# Shaping a minibinder against a Falsigemmobacter mobilization protein

The starting design is a 78-residue minibinder that lays its strands and first helix against a mostly helical site on a mobilization protein from Falsigemmobacter. All structures and binding outcomes here are computed, and none is measured.

Target sequence: MAARSGSTKAKTKEIKFRVELDVLKEIDERQINAGYATRAAYLMASALSGVETDLNTIARHIGGLGHLCNDLLSALGDDRNAAVEEDIRRTVDEISKACLLITSSLQERS

Starting binder: RRFPDEMRVRKARSEGDGGRRPPTVLIIITRDPRHARNYRRVHELGARLLRANGFPARVRVEVDERRREFRLELWIYQ

The predicted pose of the binder on its target:
Amino acid sequence: MAARSGSTKAKTKEIKFRVELDVLKEIDERQINAGYATRAAYLMASALSGVETDLNTIARHIGGLGHLCNDLLSALGDDRNAAVEEDIRRTVDEISKACLLITSSLQERS
Amino acid sequence: RRFPDEMRVRKARSEGDGGRRPPTVLIIITRDPRHARNYRRVHELGARLLRANGFPARVRVEVDERRREFRLELWIYQ
Repeated sequence: MAARSGSTKAKTKEIKFRVELDVLKEIDERQINAGYATRAAYLMASALSGVETDLNTIARHIGGLGHLCNDLLSALGDDRNAAVEEDIRRTVDEISKACLLITSSLQERS
Repeated sequence: RRFPDEMRVRKARSEGDGGRRPPTVLIIITRDPRHARNYRRVHELGARLLRANGFPARVRVEVDERRREFRLELWIYQ
């Protein structure tokens, strides 16, 4: 038992706490969306960052904006009909919402 | 039809000067040059917005010759 850490003192400590299953599911979803390989890495980064601008979320909105713009370009290249026009309107509305989310997130501090 | 462009956001390892926080990188990969051109423009718009709000930002565009793909990156620094 002790042989594996003989040359180095214990440099880690374990933190345990209980979470409800609903909360654990949300944590795991946020971990994956934030691009962390493990739950522990996500939790540590979140706790150490404190309240600050969430650049990962802003970057995701910017990427989503690009996707919406490509959807719009595809719709503009098709023959115009009522269904294509409705898709264009919906995509423009979603682009507007994405811009507002990016702007709001950049101006929100903590 | 379900070969959509890929999007990934992650923290990069400390590249640049070793600042306090690793940069955040948005990575988009597409095989469609029309999509790549539009992603580049949106990345540039995003970079301008980020700079206006105090975050240095850079856009990189690379061709992955092994996969014949366009790789579009937005690097966001603190």

The binder's strands cover the target from L55 to G63. Its helix runs past target L65, G66, H67 and N70 and reaches L106 at its far end. Each candidate makes replacements in the parent, the best binder so far.

## The strands and the helix beside them

Is L26->F/L74->F a stronger binder than the parent, or a weaker one? A weaker one, by prediction. In the parent, both strand leucines rest on target I62, and L26 also meets target A59 and G63. The candidate has no reliable pose. Two rings may crowd this patch, but neither can be blamed alone.

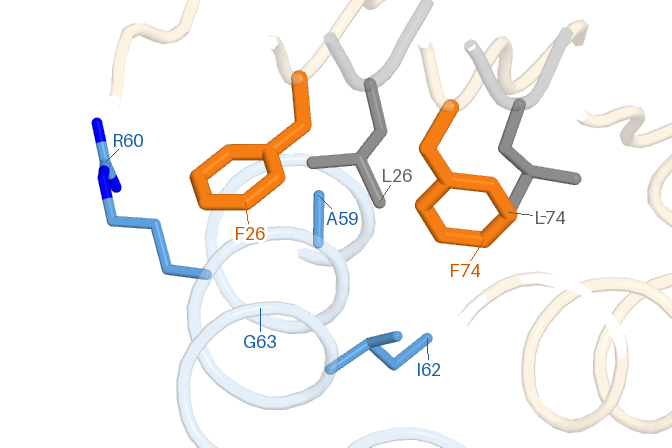
L26->F/L74->F near target A59, I62 and G63, with old side chains gray, new ones orange and target residues blue. Dashes in these pictures mark polar contacts in a single prediction; some don't hold up in repeat predictions, and the text doesn't count them.

Does L26->I/L49->R make a better binder or a worse one? A worse one is predicted. Binder L49, on the helix, only grazes target I102 and L106. Arginine brings charge to that greasy surface while isoleucine reshapes strand position 26. Either could matter, since no dependable pose emerges.

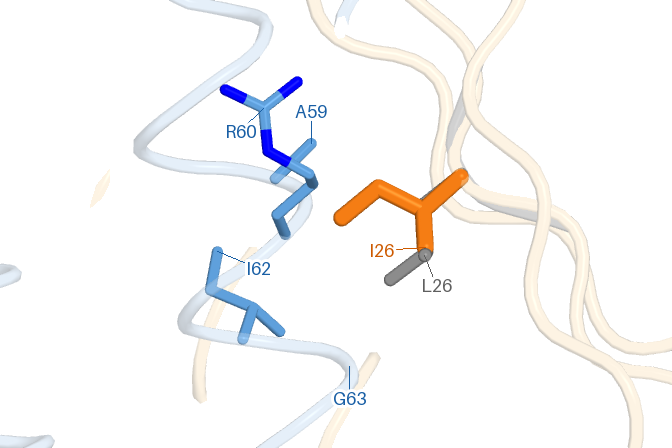
L26->I overlaid near target A59, I62 and G63.

Is binding preserved with N38->G/F55->R? No, modelled binding falls. The parent's helix residue N38 hydrogen-bonds to target N70 and touches L73, while its loop residue F55 lies against target T53, L55 and L106. Removing one side chain and charging the other may undermine both patches, though the new pose is too uncertain to tell.

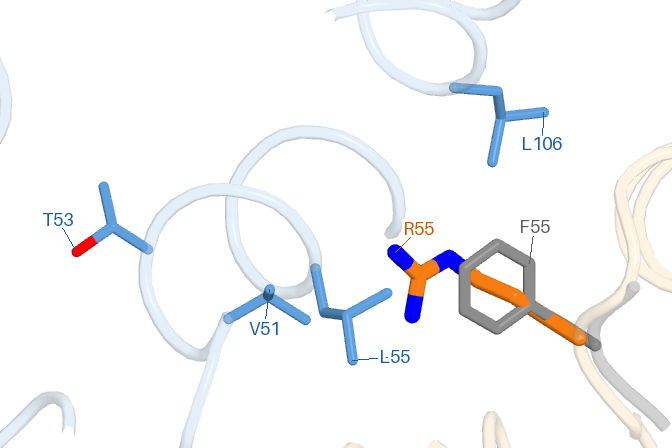
F55->R near target V51, T53, L55 and L106.

Could R21->H weaken the interaction? Unlikely, as predicted binding stays similar. This binder loop loses its salt bridge to target E52, and histidine finds no steady partner. The bridge appears dispensable, and the parent stays.

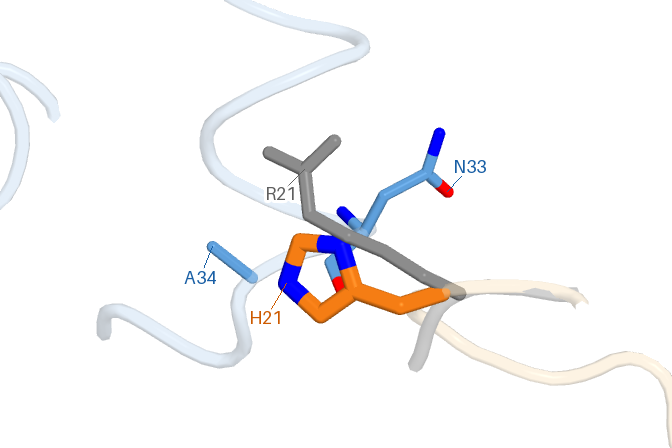
R21->H overlaid near target N33 and A34.

Is L49->F stronger than the parent, or weaker? It is computed to be weaker. Leucine's light touch on target I102 and L106 might suggest spare room, yet phenylalanine leaves the binder without a convincing pose. Together with the arginine candidate, this suggests that position 49 suits a modest aliphatic side chain.

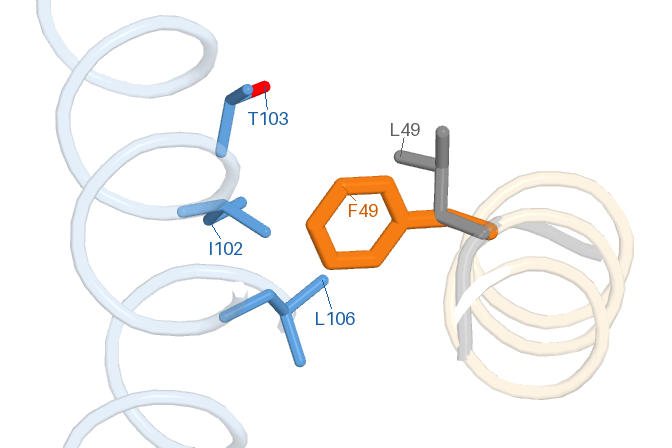
L49->F overlaid near target I102, T103 and L106.

## Along the helix face

Does N38->T improve the binder or worsen it? It improves predicted binding and becomes the parent. Threonine keeps the hydrogen bond and packing with target N70 but gives up L73. The contacts alone do not explain the gain, though a compact polar group may fit more neatly here.

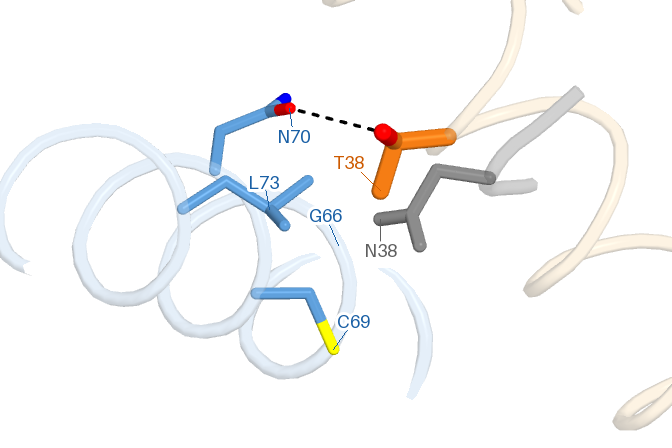
N38->T near target G66, C69, N70 and L73.

Does binding survive H35->R/L45->W? It does, with a large predicted gain, and both replacements carry forward. Binder R35 still packs against target N70, as histidine did, and adds a backbone hydrogen bond to it. Binder L45 had no steady contact, whereas tryptophan reaches target L65, C99 and I102, and binder L50 now meets target L106. The broad ring plausibly fills an unused hydrophobic patch, but the two replacements share the credit.

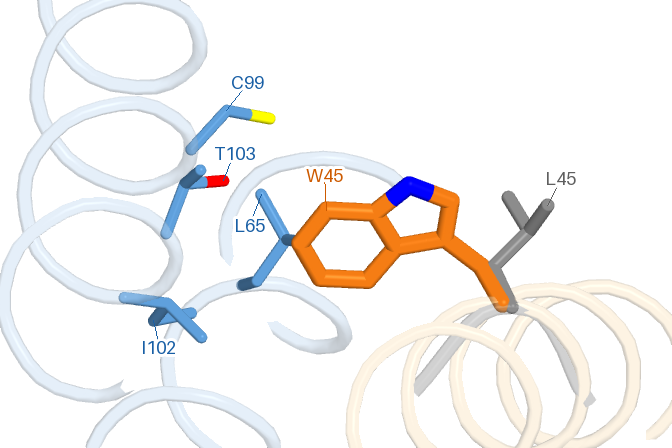
L45->W overlaid near target L65, C99, I102 and T103.

## The loops and the edges of the site

Could F55->G loosen the interaction? Yes, it is expected to. In this parent, binder F55 covers target V51, L55 and L106, and glycine holds none of them. Lost hydrophobic cover or a floppier loop could be responsible.

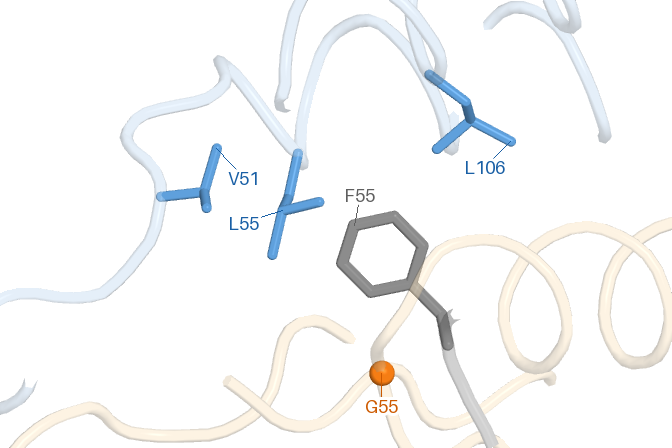
F55->G near target V51, L55 and L106.

On this parent, is R21->H stronger or weaker? Neither, according to the prediction. Arginine now only brushes target L48. Histidine settles against it without apparent benefit, so R21 remains.

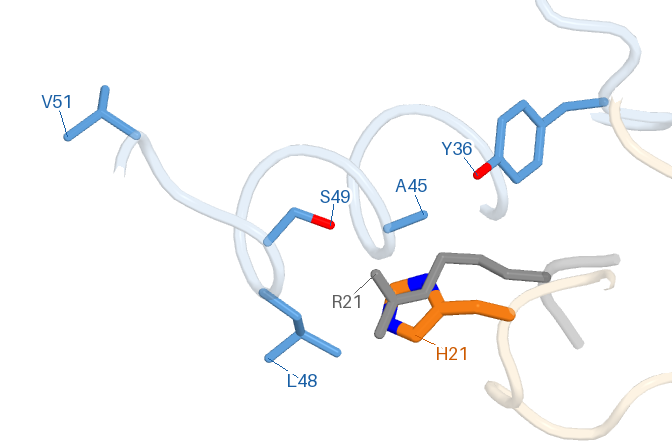
R21->H near target Y36, A45, L48, S49 and V51.

Does W45->F/Q78->W give a better binder or a worse one? The computed binder is worse. At the binder's last position, tryptophan extends glutamine's contact with target L55 to L48, V51 and E52. On the helix, F45 keeps target L65 but loses C99 and I102, and binder K11 drops a hydrogen bond to target N56. Extra contact at the edge may be poor compensation for these losses.

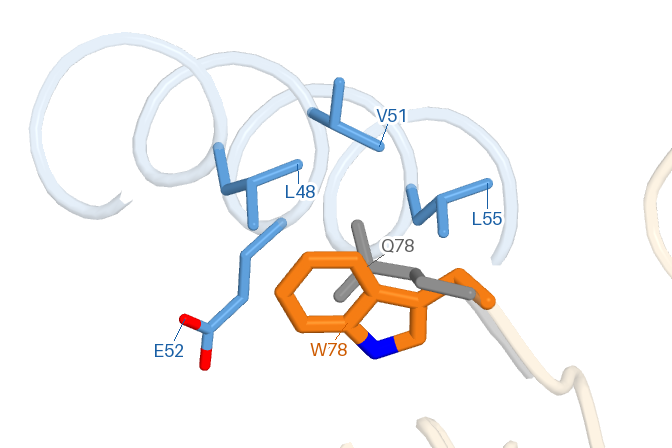
Q78->W near target L48, V51, E52 and L55.

Is binding maintained with R21->N/Y39->T? Yes, it is essentially unchanged in the model, and the parent stays. Binder N21 has no steady contact. On the helix, Y39 lay against target G66 and H67 and hydrogen-bonded to H67. T39 instead bonds to target N70, while binder T38 loses its own bond there. These polar contacts seem able to rearrange at little cost.

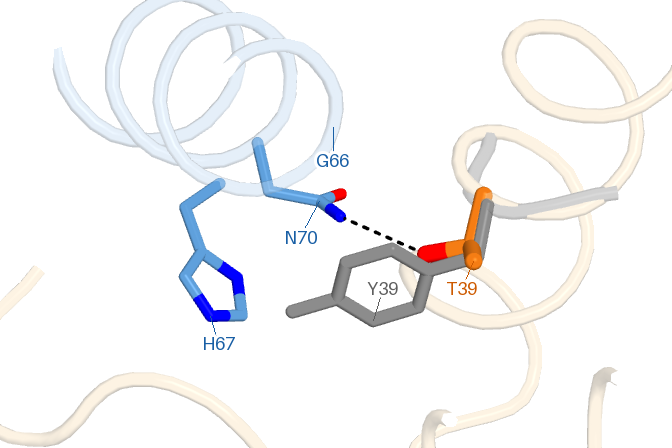
Y39->T near target G66, H67 and N70.

Could R34->I weaken the interaction? Probably not, since predicted binding holds level. Both side chains merely skim target N70, suggesting that this helix position is peripheral. The binder keeps R34.

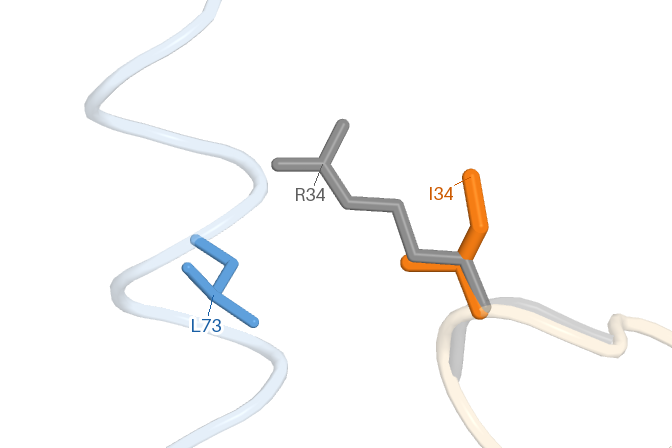
R34->I near target L73.

Is P4->R/F55->V a stronger binder or a weaker one? It is predicted to be stronger and becomes the parent. Binder P4 had no steady partner, but arginine packs against target H67 and forms a salt bridge with D71. Binder V55 only grazes target L55 and R109, giving up most of phenylalanine's packing, while binder I76 gains target A59. The charge pair is a plausible source of the gain, although neither replacement is tested alone.

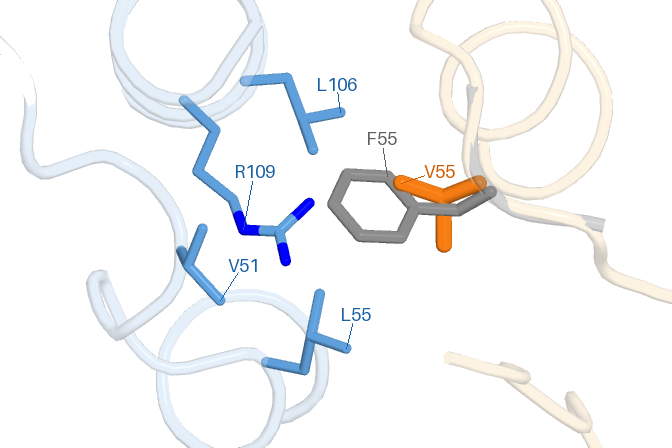
F55->V near target V51, L55, L106 and R109.

## The middle of the interface

Does V42->F/V55->A help the binder or hurt it? It hurts predicted binding greatly. F42, on the helix, touches the same target residues as valine: L65, G66 and C69. In the loop, A55 only brushes target R109. Meanwhile binder T38 loses target L73, W45 loses target C99, and L49 loses target T103. The ring may prop the helix away from the target, though alanine could contribute too.

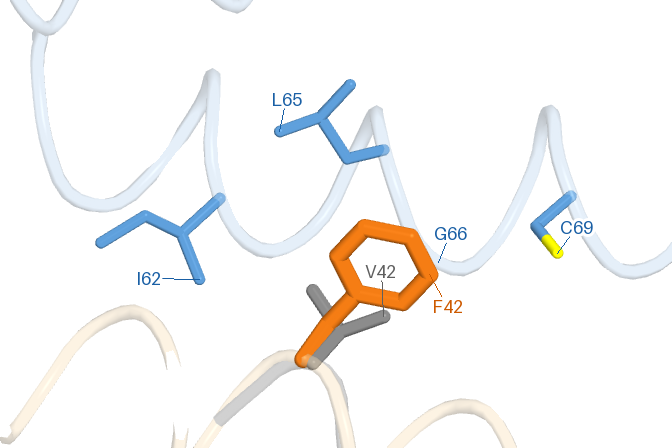
V42->F overlaid near target I62, L65, G66 and C69.

Is binding preserved with R4->L/L74->F? No, the predicted drop is large. Binder L4 loses both target H67 and the salt bridge to D71. Binder F74 still meets target I62, but binder L26 shifts from target I62 and G63 to A59. Both the missing charge and crowding among the strands are plausible causes.

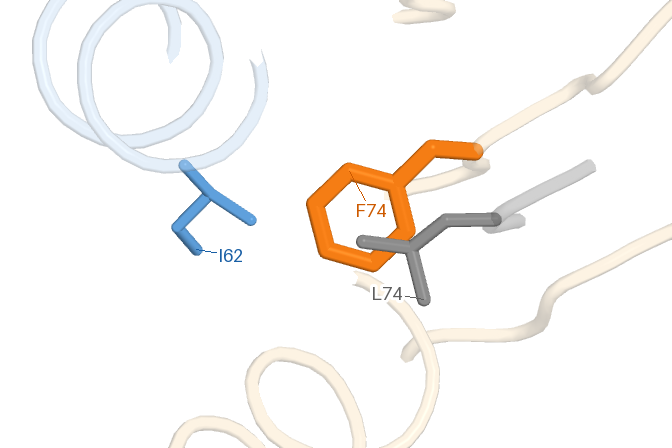
L74->F beside target I62.

Could W45->F/I76->M weaken the interaction? Yes, the model expects it to. Binder F45 again keeps only target L65, losing C99 and I102. On the strands, M76 retains target A59 but loses L55, and binder T24 loses its hydrogen bond to target N56. Both F45 candidates fare worse, which suggests that tryptophan's reach matters, though each carries a second replacement.

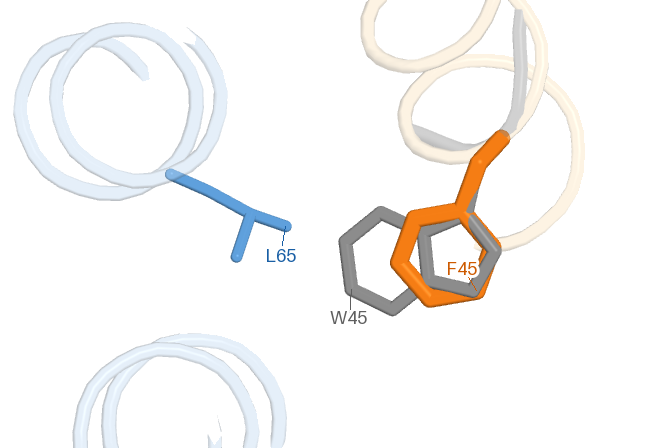
W45->F overlaid beside target L65.

Is V42->H/N53->I stronger than the parent, or weaker? Far weaker, by prediction. The parent's V42 nestles against target L65, G66 and C69, and its N53, at the helix's end, touches target L106. No trustworthy pose remains. A bulky polar ring may fit poorly over the target's glycine, but isoleucine's role cannot be separated.

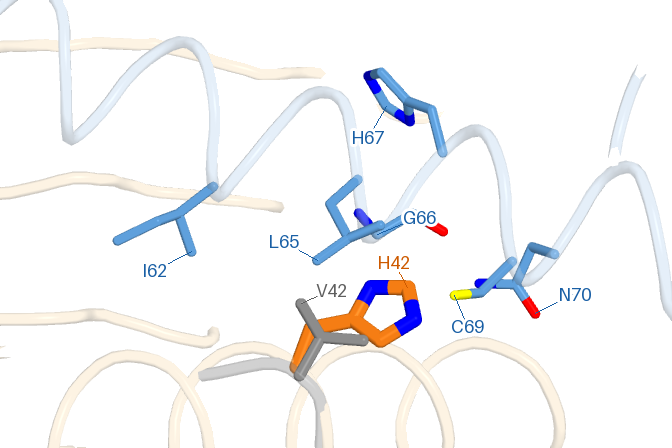
V42->H overlaid near target I62, L65, G66, H67, C69 and N70.

## What this target asks of a binder

The best design carries P4->R/H35->R/N38->T/L45->W/F55->V. It is predicted to bind far better than the start, with a confidently modelled interface.

Final binder: RRFRDEMRVRKARSEGDGGRRPPTVLIIITRDPRRARTYRRVHEWGARLLRANGVPARVRVEVDERRREFRLELWIYQ

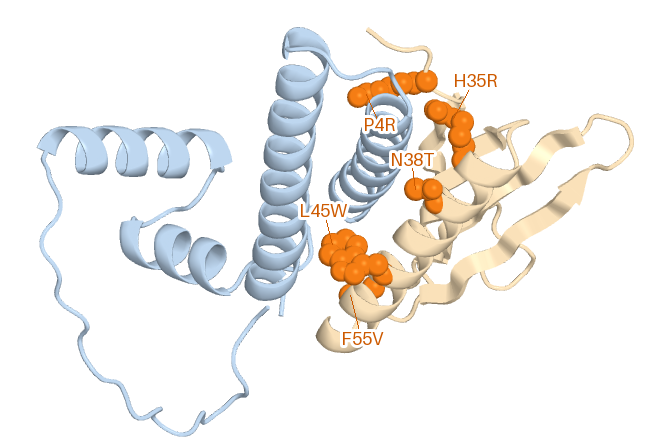
The final complex, with the target pale blue, the binder pale orange and side chains that differ from the start as orange spheres.

The predictions favor a close-fitting hydrophobic center. On the binder's helix, that means a small valine at 42 over target G66, tryptophan at 45 spanning target L65, C99 and I102, and leucine at 49 beside target I102 and L106. On its strands, they favor keeping L26 and L74 against target I62, and I76 against target L55 and A59.

Around that center, the favored binder pairs R4 with target D71 and offers T38 and R35 to target N70. Binder positions 21, 34 and 39 appear more tolerant.

The predictions discourage rings at binder positions 26, 42, 49 and 74, a smaller ring at 45, and glycine at 55, where valine or phenylalanine serves. Much of this evidence comes from paired replacements, so the clearest single lessons are to favor threonine over asparagine at 38 and to avoid phenylalanine at 49 and glycine at 55.